# Reading a nanobody interface with a pentapeptide repeat protein

Target, a pentapeptide repeat-containing protein from an unclassified Mesorhizobium: MRAREIQRSNFQGANLTNVDFTKAELGRAQFHDADISGSRFSFANLARADFRGATFTAPIDFDRAFFFLTRIEGVDLSNSAGLSQWQLNMACGDARTELPSGLTRPEDWPCQFQQE

Starting binder, a nanobody (VHH): EVQLVESGGGLVQPGGSLRLSCTASGMISYILRMGWYRQAPGNQRELAATINNHGRTKYADSVKGRFTISRDKNTVYLQMNSLKPEDTAVYYCHLGLITPSFPRYSYWGQGTQVTVSS

Predicted complex (target, then binder):
């Protein structure tokens, strides 16, 4: 299923397995407690989207997705594909965030939320 | 299509304070950082302070403890306390933007004069 471009979408608790979000406009989308296993976010705009509590047990494709202030605190990204250091440098994670091999946790995590 | 409007400069005695502000308007994508640079006559433009999209601040050593940068949405402020004659310069607002395709854009204000003398 290809998702429509809907900013601020609330997907909390949704079953979104194997969904094609390629190039989707998902600014501020809420994925808390959603199952996103096997989904593709290639080139998606995930600015300020919230993945805390999301479940993914199959690989997730984040190739060139836009991670500006994307909430990934506590998220296990070790099984994700296409992530780069620049995406993580823009995102908001913490000490619990797990990363694919070859990537490092930015020193300025966690984010200090002073602007909206 | 981006405009930066600076204010707050002026003449002040040593030990005094000034507060600079800069508001970005127009087609503002995603702000990666905002900051203040300064240039005294005959010198190169140098960093005074920046604040990035994570809230992390960075200061030149010469202003640490005296200057405080802060940001509210598209407006950045520089509170300058305990001003010295060496702080005399034109202060330029800087805006760094980024887009989903990752081109980075840099914009500069026209500058506001700060003069510290008795």
């Amino acid at each position: 299923m290809r998702a429509r471009e809907i900013q601020r979408s609330n997907f909390q608790g949704a079953n979104l397995t194997n969904v094609d979000f390629t190039k989707a406009e998902l600014g501020r989308a809420q994925f808390h407690d959603a199952d996103i296993s096997g989904s593709r976010f290639s080139f998606a705009n995930l600015a300020r989207a919230d993945f805390r509590g999301a479940t993914f047990t199959a690989p997730i494709d984040f190739d060139r997705a836009f991670f500006f202030l994307t909430r990934i605190e506590g998220v296990d990204l070790s099984n994700s594909a296409g992530l780069s250091q620049w995406q993580l440098n823009m995102a908001c994670g913490d000490a619990r965030t797990e990363l694919p091999s070859g990537l490092t946790r930015p020193e300025d995590w966690p984010c200090q939320f002073q602007q909206e | 299509e981006v405009q930066l409007v600076e204010s707050g400069g002026g003449l002040v005695q040593p030990g005094g304070s000034l507060r600079l502000s800069c508001t970005a308007s127009g087609m503002i994508s995603y702000i990666l950082r905002m900051g203040w640079y300064r240039q005294a006559p005959g010198n190169q433009r140098e960093l005074a302070a920046t604040i990035n999209n994570h809230g992390r601040t960075k200061y030149a050593d010469s202003v640490k403890g005296r200057f405080t940068i802060s940001r509210d949405k598209n407006t950045v402020y520089l509170q300058m306390n305990s001003l010295k004659p060496e702080d005399t310069a034109v202060y330029y607002c800087h805006l760094g933007l980024i887009t989903p395709s990752f081109p980075r854009y840099s914009y500069w204000g026209q500058g506001t004069q700060v003069t510290v003398s008795s």

Residues are numbered sequentially along each chain, not by an antibody scheme. The site on the target includes a nonpolar patch formed by Phe66, Phe68 and Leu69, with Asn45 and Ala47 nearby, a helical stretch holding Trp86, Gln87, Asn89 and Met90, and a loop running from Glu107 to Gln114. The binder meets it with its three variable loops, CDR1, CDR2 and CDR3.

All structures and binding changes described here are predictions from a computational model, not experimental observations. Each design is built on, and compared with, the best one so far, called the reference. At first that is the starting binder.

## CDR2, from the nonpolar patch to the Glu107–Gln114 loop

Q: How would I51Y change the binder's engagement with the target?

A: It is predicted to strengthen engagement. The binder's Ile51 has no stable contact with the target, and the longer tyrosine only grazes the target's Gln114. Nearby, the binder's His54 and Arg56 gain hydrogen bonds to the target backbone at Asp108 and Pro110 respectively, while its Ile98 loses touch with Phe68. The benefit may therefore be indirect, with the larger side chain helping CDR2 settle against the target loop. This design becomes the reference.

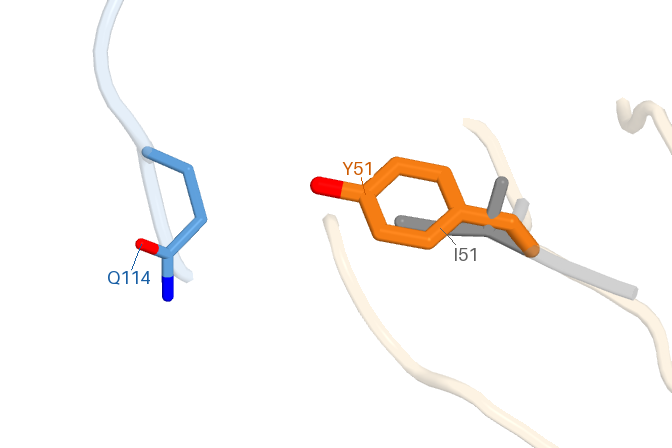
I51Y beside the target's Gln114, with the old side chain in gray, the new one in orange and target residues in blue. Dashes in these pictures mark polar contacts in a single prediction; the text goes by what most predictions agree on, which may be fewer bonds.

Q: Does N53L reduce binding to the target?

A: No, it is predicted to increase it. The binder's Asn53 holds a polar amide against the target's Phe68 and Leu69. Leucine, similar in size but nonpolar, keeps those contacts and also reaches Met90, which probably makes it a better match for these greasy surroundings. The binder's Ile98 regains Phe68, although His54 gives up its bond to the Asp108 backbone and Phe102 leaves the target's Arg64. Leu53 is carried forward.

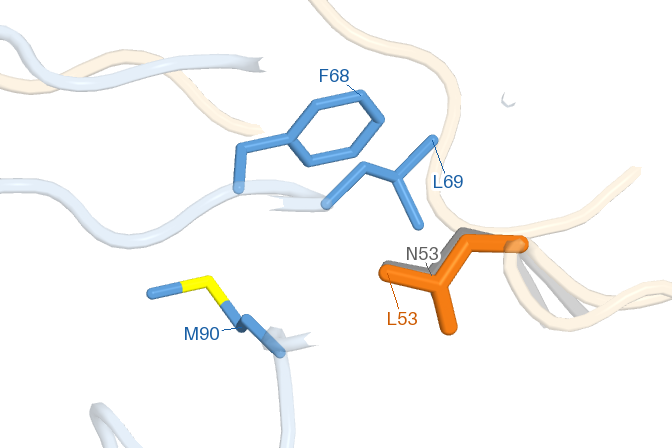
N53L with the target's Phe68, Leu69 and Met90.

Q: If the L53E variant were made, would it lose grip on the target?

A: Yes, the model expects its grip to loosen. Glutamate still lies against the target's Phe68 and Leu69 but loses leucine's contact with Met90. The binder's His54 picks up Met90, while its Arg104 parts from the target's Trp86. A carboxylate is costly to pull out of water, and these nonpolar neighbors probably offer little in return. The reference keeps Leu53.

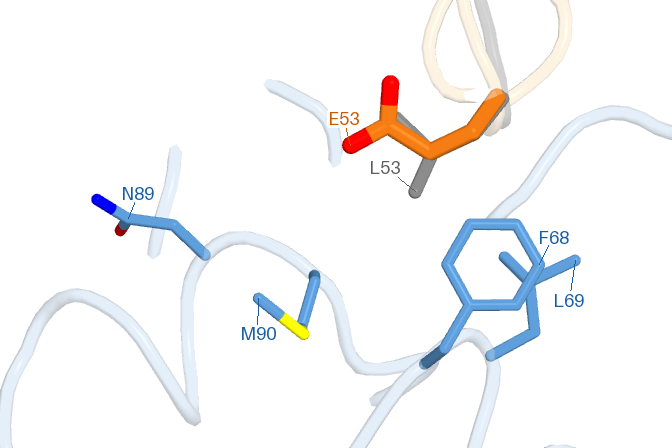
L53E with the target's Phe68, Leu69, Asn89 and Met90.

Q: How would R56Y change the binder's engagement with the target?

A: The prediction is stronger engagement. The binder's Arg56 rests against the target's Asp108 and Gln112 and hydrogen-bonds to the backbone at Asp108 and Pro110. Tyrosine keeps the packing and the Pro110 bond, and trades the Asp108 backbone bond for one to Gln112. The binder's His54 recovers its own bond to the Asp108 backbone, and its Ile98 shifts from Phe68 to Met90. A flat ring with a hydroxyl may fit this loop better than a flexible, charged chain, even beside an acidic residue. Tyr56 joins the reference.

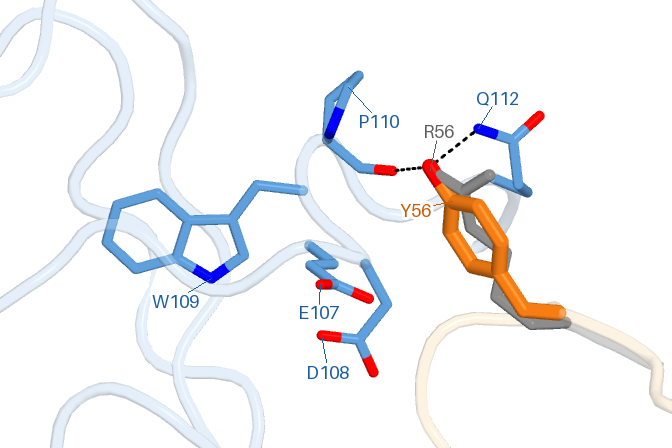
R56Y with the target loop residues Glu107, Asp108, Trp109, Pro110 and Gln112.

## CDR1 and CDR3 around Phe66 and Phe68

Q: Does Y30T reduce binding to the target?

A: Yes, predicted binding falls sharply. The binder's Tyr30 hydrogen-bonds to the target's Asn45 and lies against Ala47, Phe66 and Phe68. The model cannot place the threonine variant with confidence, so its contacts are unknown. Threonine retains a hydroxyl, but is presumably too short to cover the same surface and reach Asn45. Tyr30 stays.

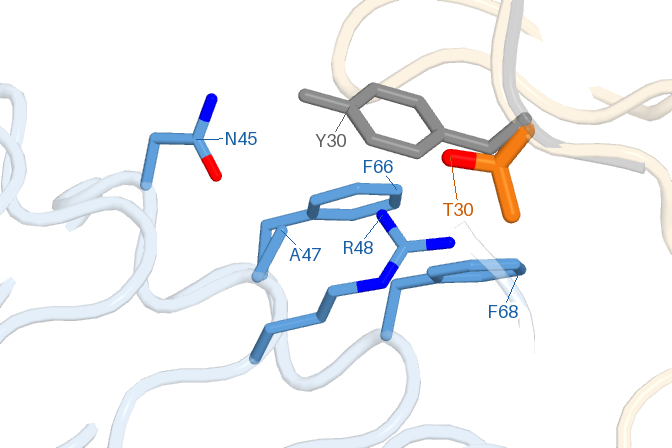
Y30T laid onto the earlier design's pose, with the target's Asn45, Ala47, Arg48, Phe66 and Phe68.

Q: If the I31V variant were made, would it lose grip on the target?

A: No, its predicted grip stays about the same. The binder's Ile31 only brushes the target's Phe68, and valine does likewise. Trimming a methyl group from so marginal a contact seems to cost little. The reference is unchanged.

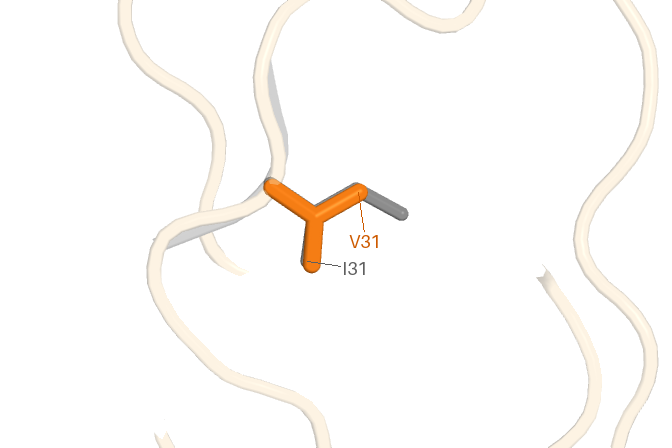
I31V, with no target residue close enough to be drawn.

Q: How would I98V together with P103E change the binder's engagement with the target?

A: The pair is predicted to strengthen it. In CDR3, Ile98 touches the target's Phe66 and Met90, whereas the smaller valine sits against Phe66 and Phe68. Binder position 103 has no lasting target contact as either proline or glutamate. Elsewhere, the binder's Leu32 gains Met90, and its Phe102 gains Arg64 and Phe66. The nonpolar side chains may be settling more closely together, but neither edit is tested alone, so neither can take the credit. Both enter the reference.

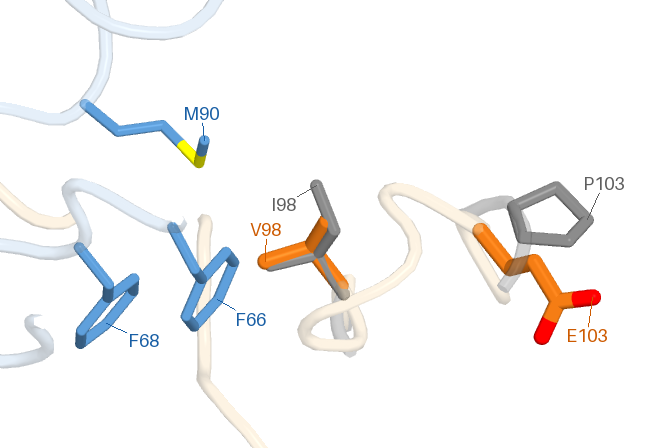
I98V and P103E, with the target's Phe66, Phe68 and Met90.

## The Gln112–Gln114 edge and the nonpolar patch

Q: Does Y51R reduce binding to the target?

A: No, binding is predicted to hold at about the same level. The binder's Tyr51 skims the target's Gln112 and Gln114, while arginine lies against Gln114 and hydrogen-bonds to it. Meanwhile the binder's Tyr56 loses a bond to the target's Trp109 backbone. The gain and loss may offset each other, and a hydrogen bond at the edge of a site often adds little because water competes for it. Tyr51 stays.

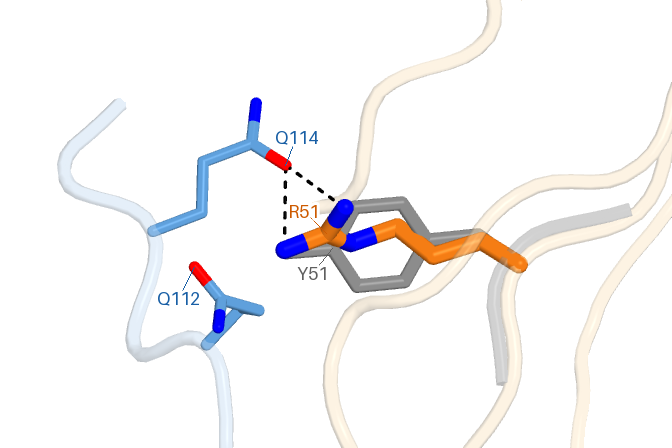
Y51R with the target's Gln112 and Gln114.

Q: If the variant with Y30V and P100L were made, would it lose grip on the target?

A: Yes, its grip is expected to loosen greatly. Valine at binder position 30 still touches the target's Phe66 and Phe68, but lacks tyrosine's bond to Asn45 and its contact with Ala47. Leucine at 100 meets Phe66, as proline does. The binder's Tyr56 also loses the Trp109 backbone, and its Val98 loses Phe68. Given Y30T, removing the tyrosine is the likelier cause, though P100L may contribute. Neither edit is kept.

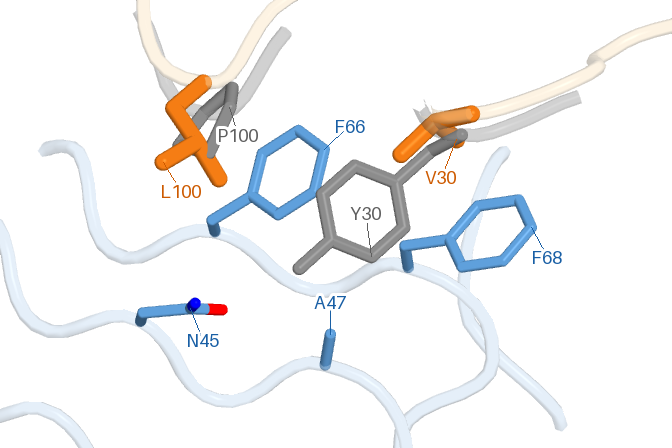
Y30V and P100L, with the target's Asn45, Ala47, Phe66 and Phe68.

Q: How would G55T change the binder's engagement with the target?

A: It is predicted to weaken engagement severely. The binder's Gly55 makes only glancing contact with the target's Gln112. Threonine presses against that residue and bonds to its backbone, and the binder's Leu32 gains the target's Trp86. However, the binder's Asn52 loses its hydrogen bond to Asp108, and His54 loses its bonds to the backbone of Asp108 and Gln112. Glycine probably allows a tight turn or close approach that a branched side chain disrupts, so a local gain costs the neighbors their bonds. Gly55 stays.

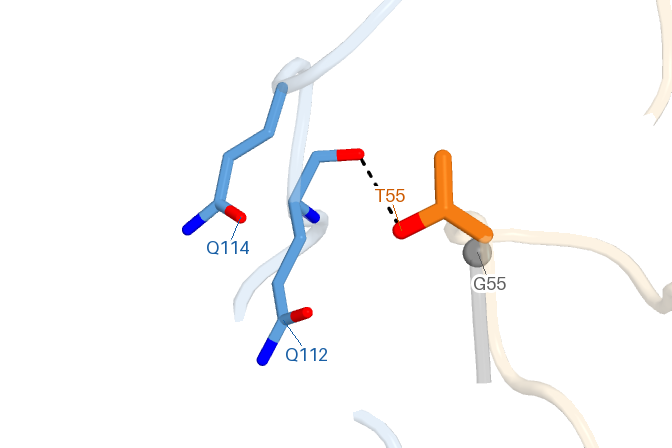
G55T with the target's Gln112 and Gln114.

Q: Does L53M combined with T99R reduce binding to the target?

A: No, in the model binding roughly holds. Methionine at binder position 53 covers the same target residues as leucine: Phe68, Leu69 and Met90. At 99, threonine and arginine alike only graze Phe66. The binder's His54 and Tyr56 lose bonds to the target backbone at Asp108 and Trp109, with little apparent cost. Methionine plausibly supplies a similar nonpolar surface. Neither edit is adopted.

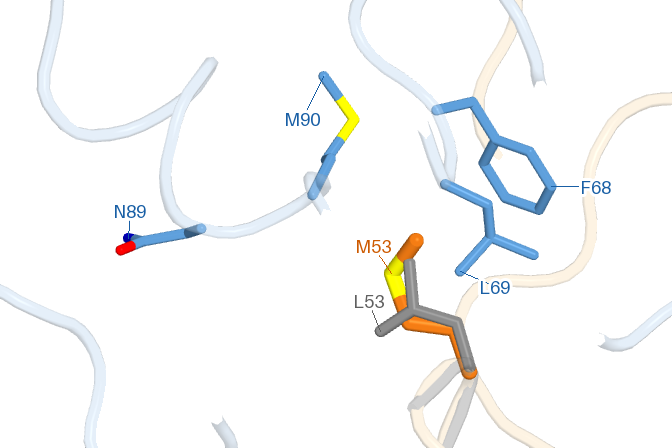
L53M with the target's Phe68, Leu69, Asn89 and Met90.

Q: If the variant with I31V and L53M were made, would it lose grip on the target?

A: No, its computed grip is about the same. The binder's Val31 brushes Phe68 as isoleucine does, and its Met53 again matches leucine's contacts. The binder's Leu32, His54 and Arg104 lose contacts with the target's Met90, Asp108 backbone and Trp86 respectively. Since I31V alone makes little difference on an earlier reference, this supports methionine as a fair substitute for leucine. The reference stands.

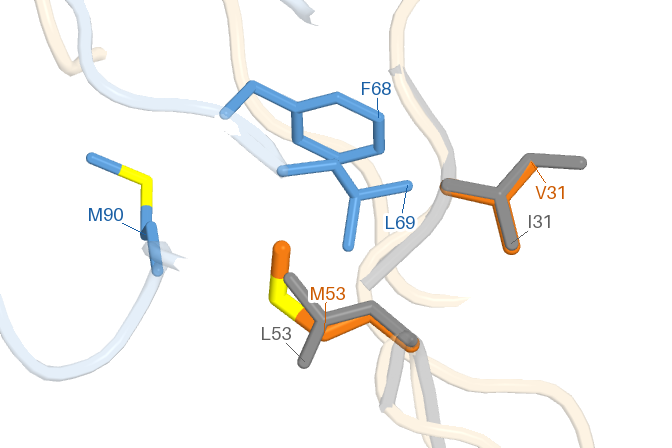
L53M and I31V, with the target's Phe68, Leu69 and Met90.

## The Asn45 side and the Asn89–Ala91 backbone

Q: How would Y30I change the binder's engagement with the target?

A: The model predicts much weaker engagement. Like valine, isoleucine touches the target's Phe66 and Phe68 but misses Asn45 and Ala47. The binder's Leu32, Val98 and Phe102 also lose the target's Met90, Phe68 and Gln87 respectively. This single edit suggests that nonpolar character is not enough at position 30. Tyrosine's ring and distant hydroxyl appear to anchor the surrounding interface, though their shares cannot be separated. Tyr30 is retained.

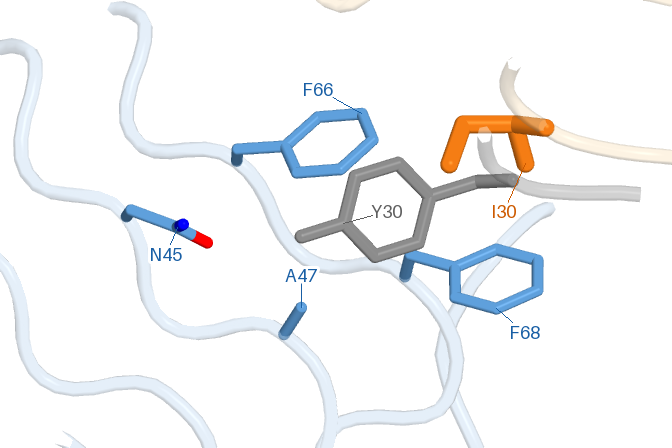
Y30I with the target's Asn45, Ala47, Phe66 and Phe68.

Q: Does I31F reduce binding to the target?

A: Yes, it is predicted to reduce it. Phenylalanine at binder position 31 has no more than isoleucine's faint contact with the target's Phe68, and the binder's Tyr56 loses its bond to the Trp109 backbone. That bond also disappears in designs with little predicted change, so the contacts do not explain this result. Because valine is tolerated, bulk may be the problem. Ile31 stays.

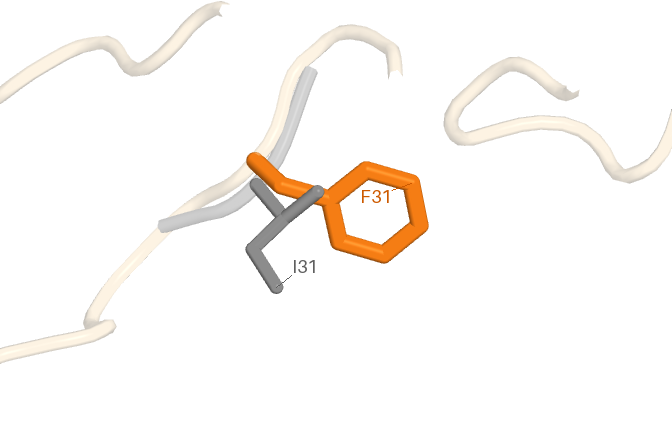
I31F, with no target residue near enough to be drawn.

Q: If the P100Q variant were made, would it lose grip on the target?

A: No, its grip is expected to stay much the same. The binder's Pro100 rests on the target's Phe66. Glutamine keeps that contact, leans on Asn45 and hydrogen-bonds to Glu25 and Asn45, while the binder's Val98 loses Phe68 and its Arg104 loses Trp86. The new bonds may only repay those losses and the loss of proline's rigidity. Pro100 remains.

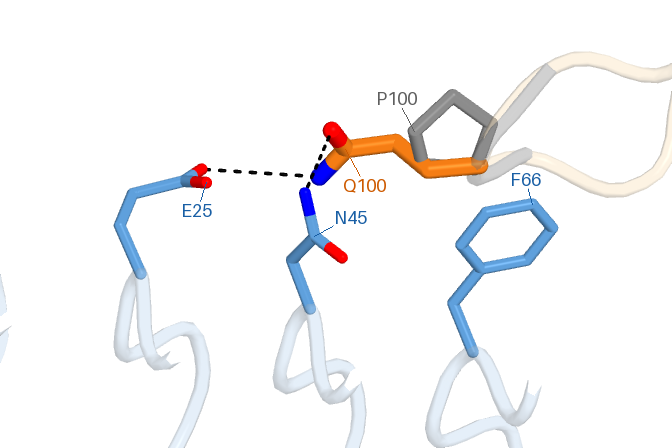
P100Q with the target's Glu25, Asn45 and Phe66.

Q: How would L53E together with H54N change the binder's engagement with the target?

A: The pair is predicted to weaken it. Glutamate at binder position 53 again loses the target's Met90. Asparagine at 54 keeps histidine's contacts with Cys111, the Asp108 side chain and the Gln112 backbone, but loses Met90 and the bonds to the backbone of Asn89, Ala91 and Asp108. The binder's Leu32, Tyr56 and Val98 also shed contacts. L53E is unfavorable by itself, so the effect of H54N remains uncertain. Neither edit is kept.

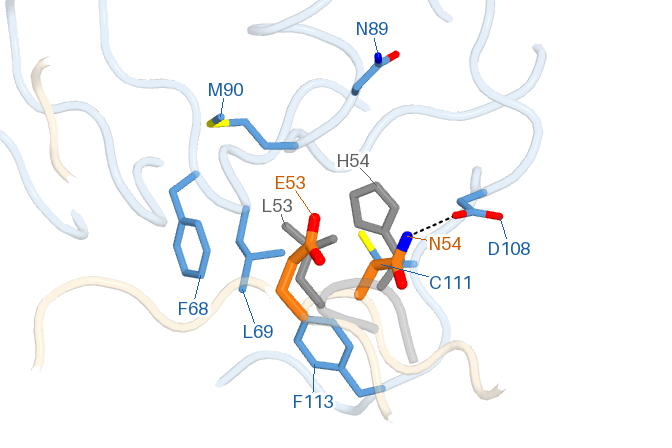
H54N and L53E, with the target's Phe68, Leu69, Asn89, Met90, Asp108, Cys111 and Phe113.

## What this target wants from a binder

The best design carries I51Y, N53L, R56Y, I98V and P103E. It is predicted to bind far better than the starting binder, and its interface is modelled with confidence.

Final sequence: EVQLVESGGGLVQPGGSLRLSCTASGMISYILRMGWYRQAPGNQRELAATYNLHGYTKYADSVKGRFTISRDKNTVYLQMNSLKPEDTAVYYCHLGLVTPSFERYSYWGQGTQVTVSS

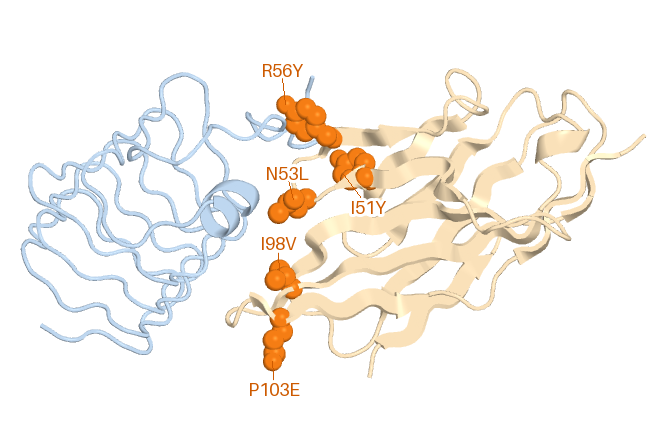
The whole final complex, with the target in pale blue, the binder in pale orange and the side chains that differ from the start as orange spheres.

Over the target's nonpolar patch, the predictions favor tyrosine at binder position 30, spanning Phe66, Phe68 and Ala47 while bonding to Asn45. They favor leucine or methionine at 53, against Phe68, Leu69 and Met90. The binder's Leu32, Val98, Pro100 and Phe102 extend this nonpolar cover, with Val98 supported only in combination with Glu103.

Along the target's Glu107–Gln114 loop, the predictions favor preserving the hydrogen bonds of the binder's Asn52 and His54, with glycine at 55 and tyrosine at 56. Tyrosine and arginine do about equally well at 51.

The predictions argue most strongly against a shorter, nonaromatic side chain at 30 and threonine at 55, and also against glutamate at 53 and phenylalanine at 31. Extra hydrogen bonds at 51 or 100 bring no clear predicted gain, so a new contact is best judged alongside what its neighbors lose.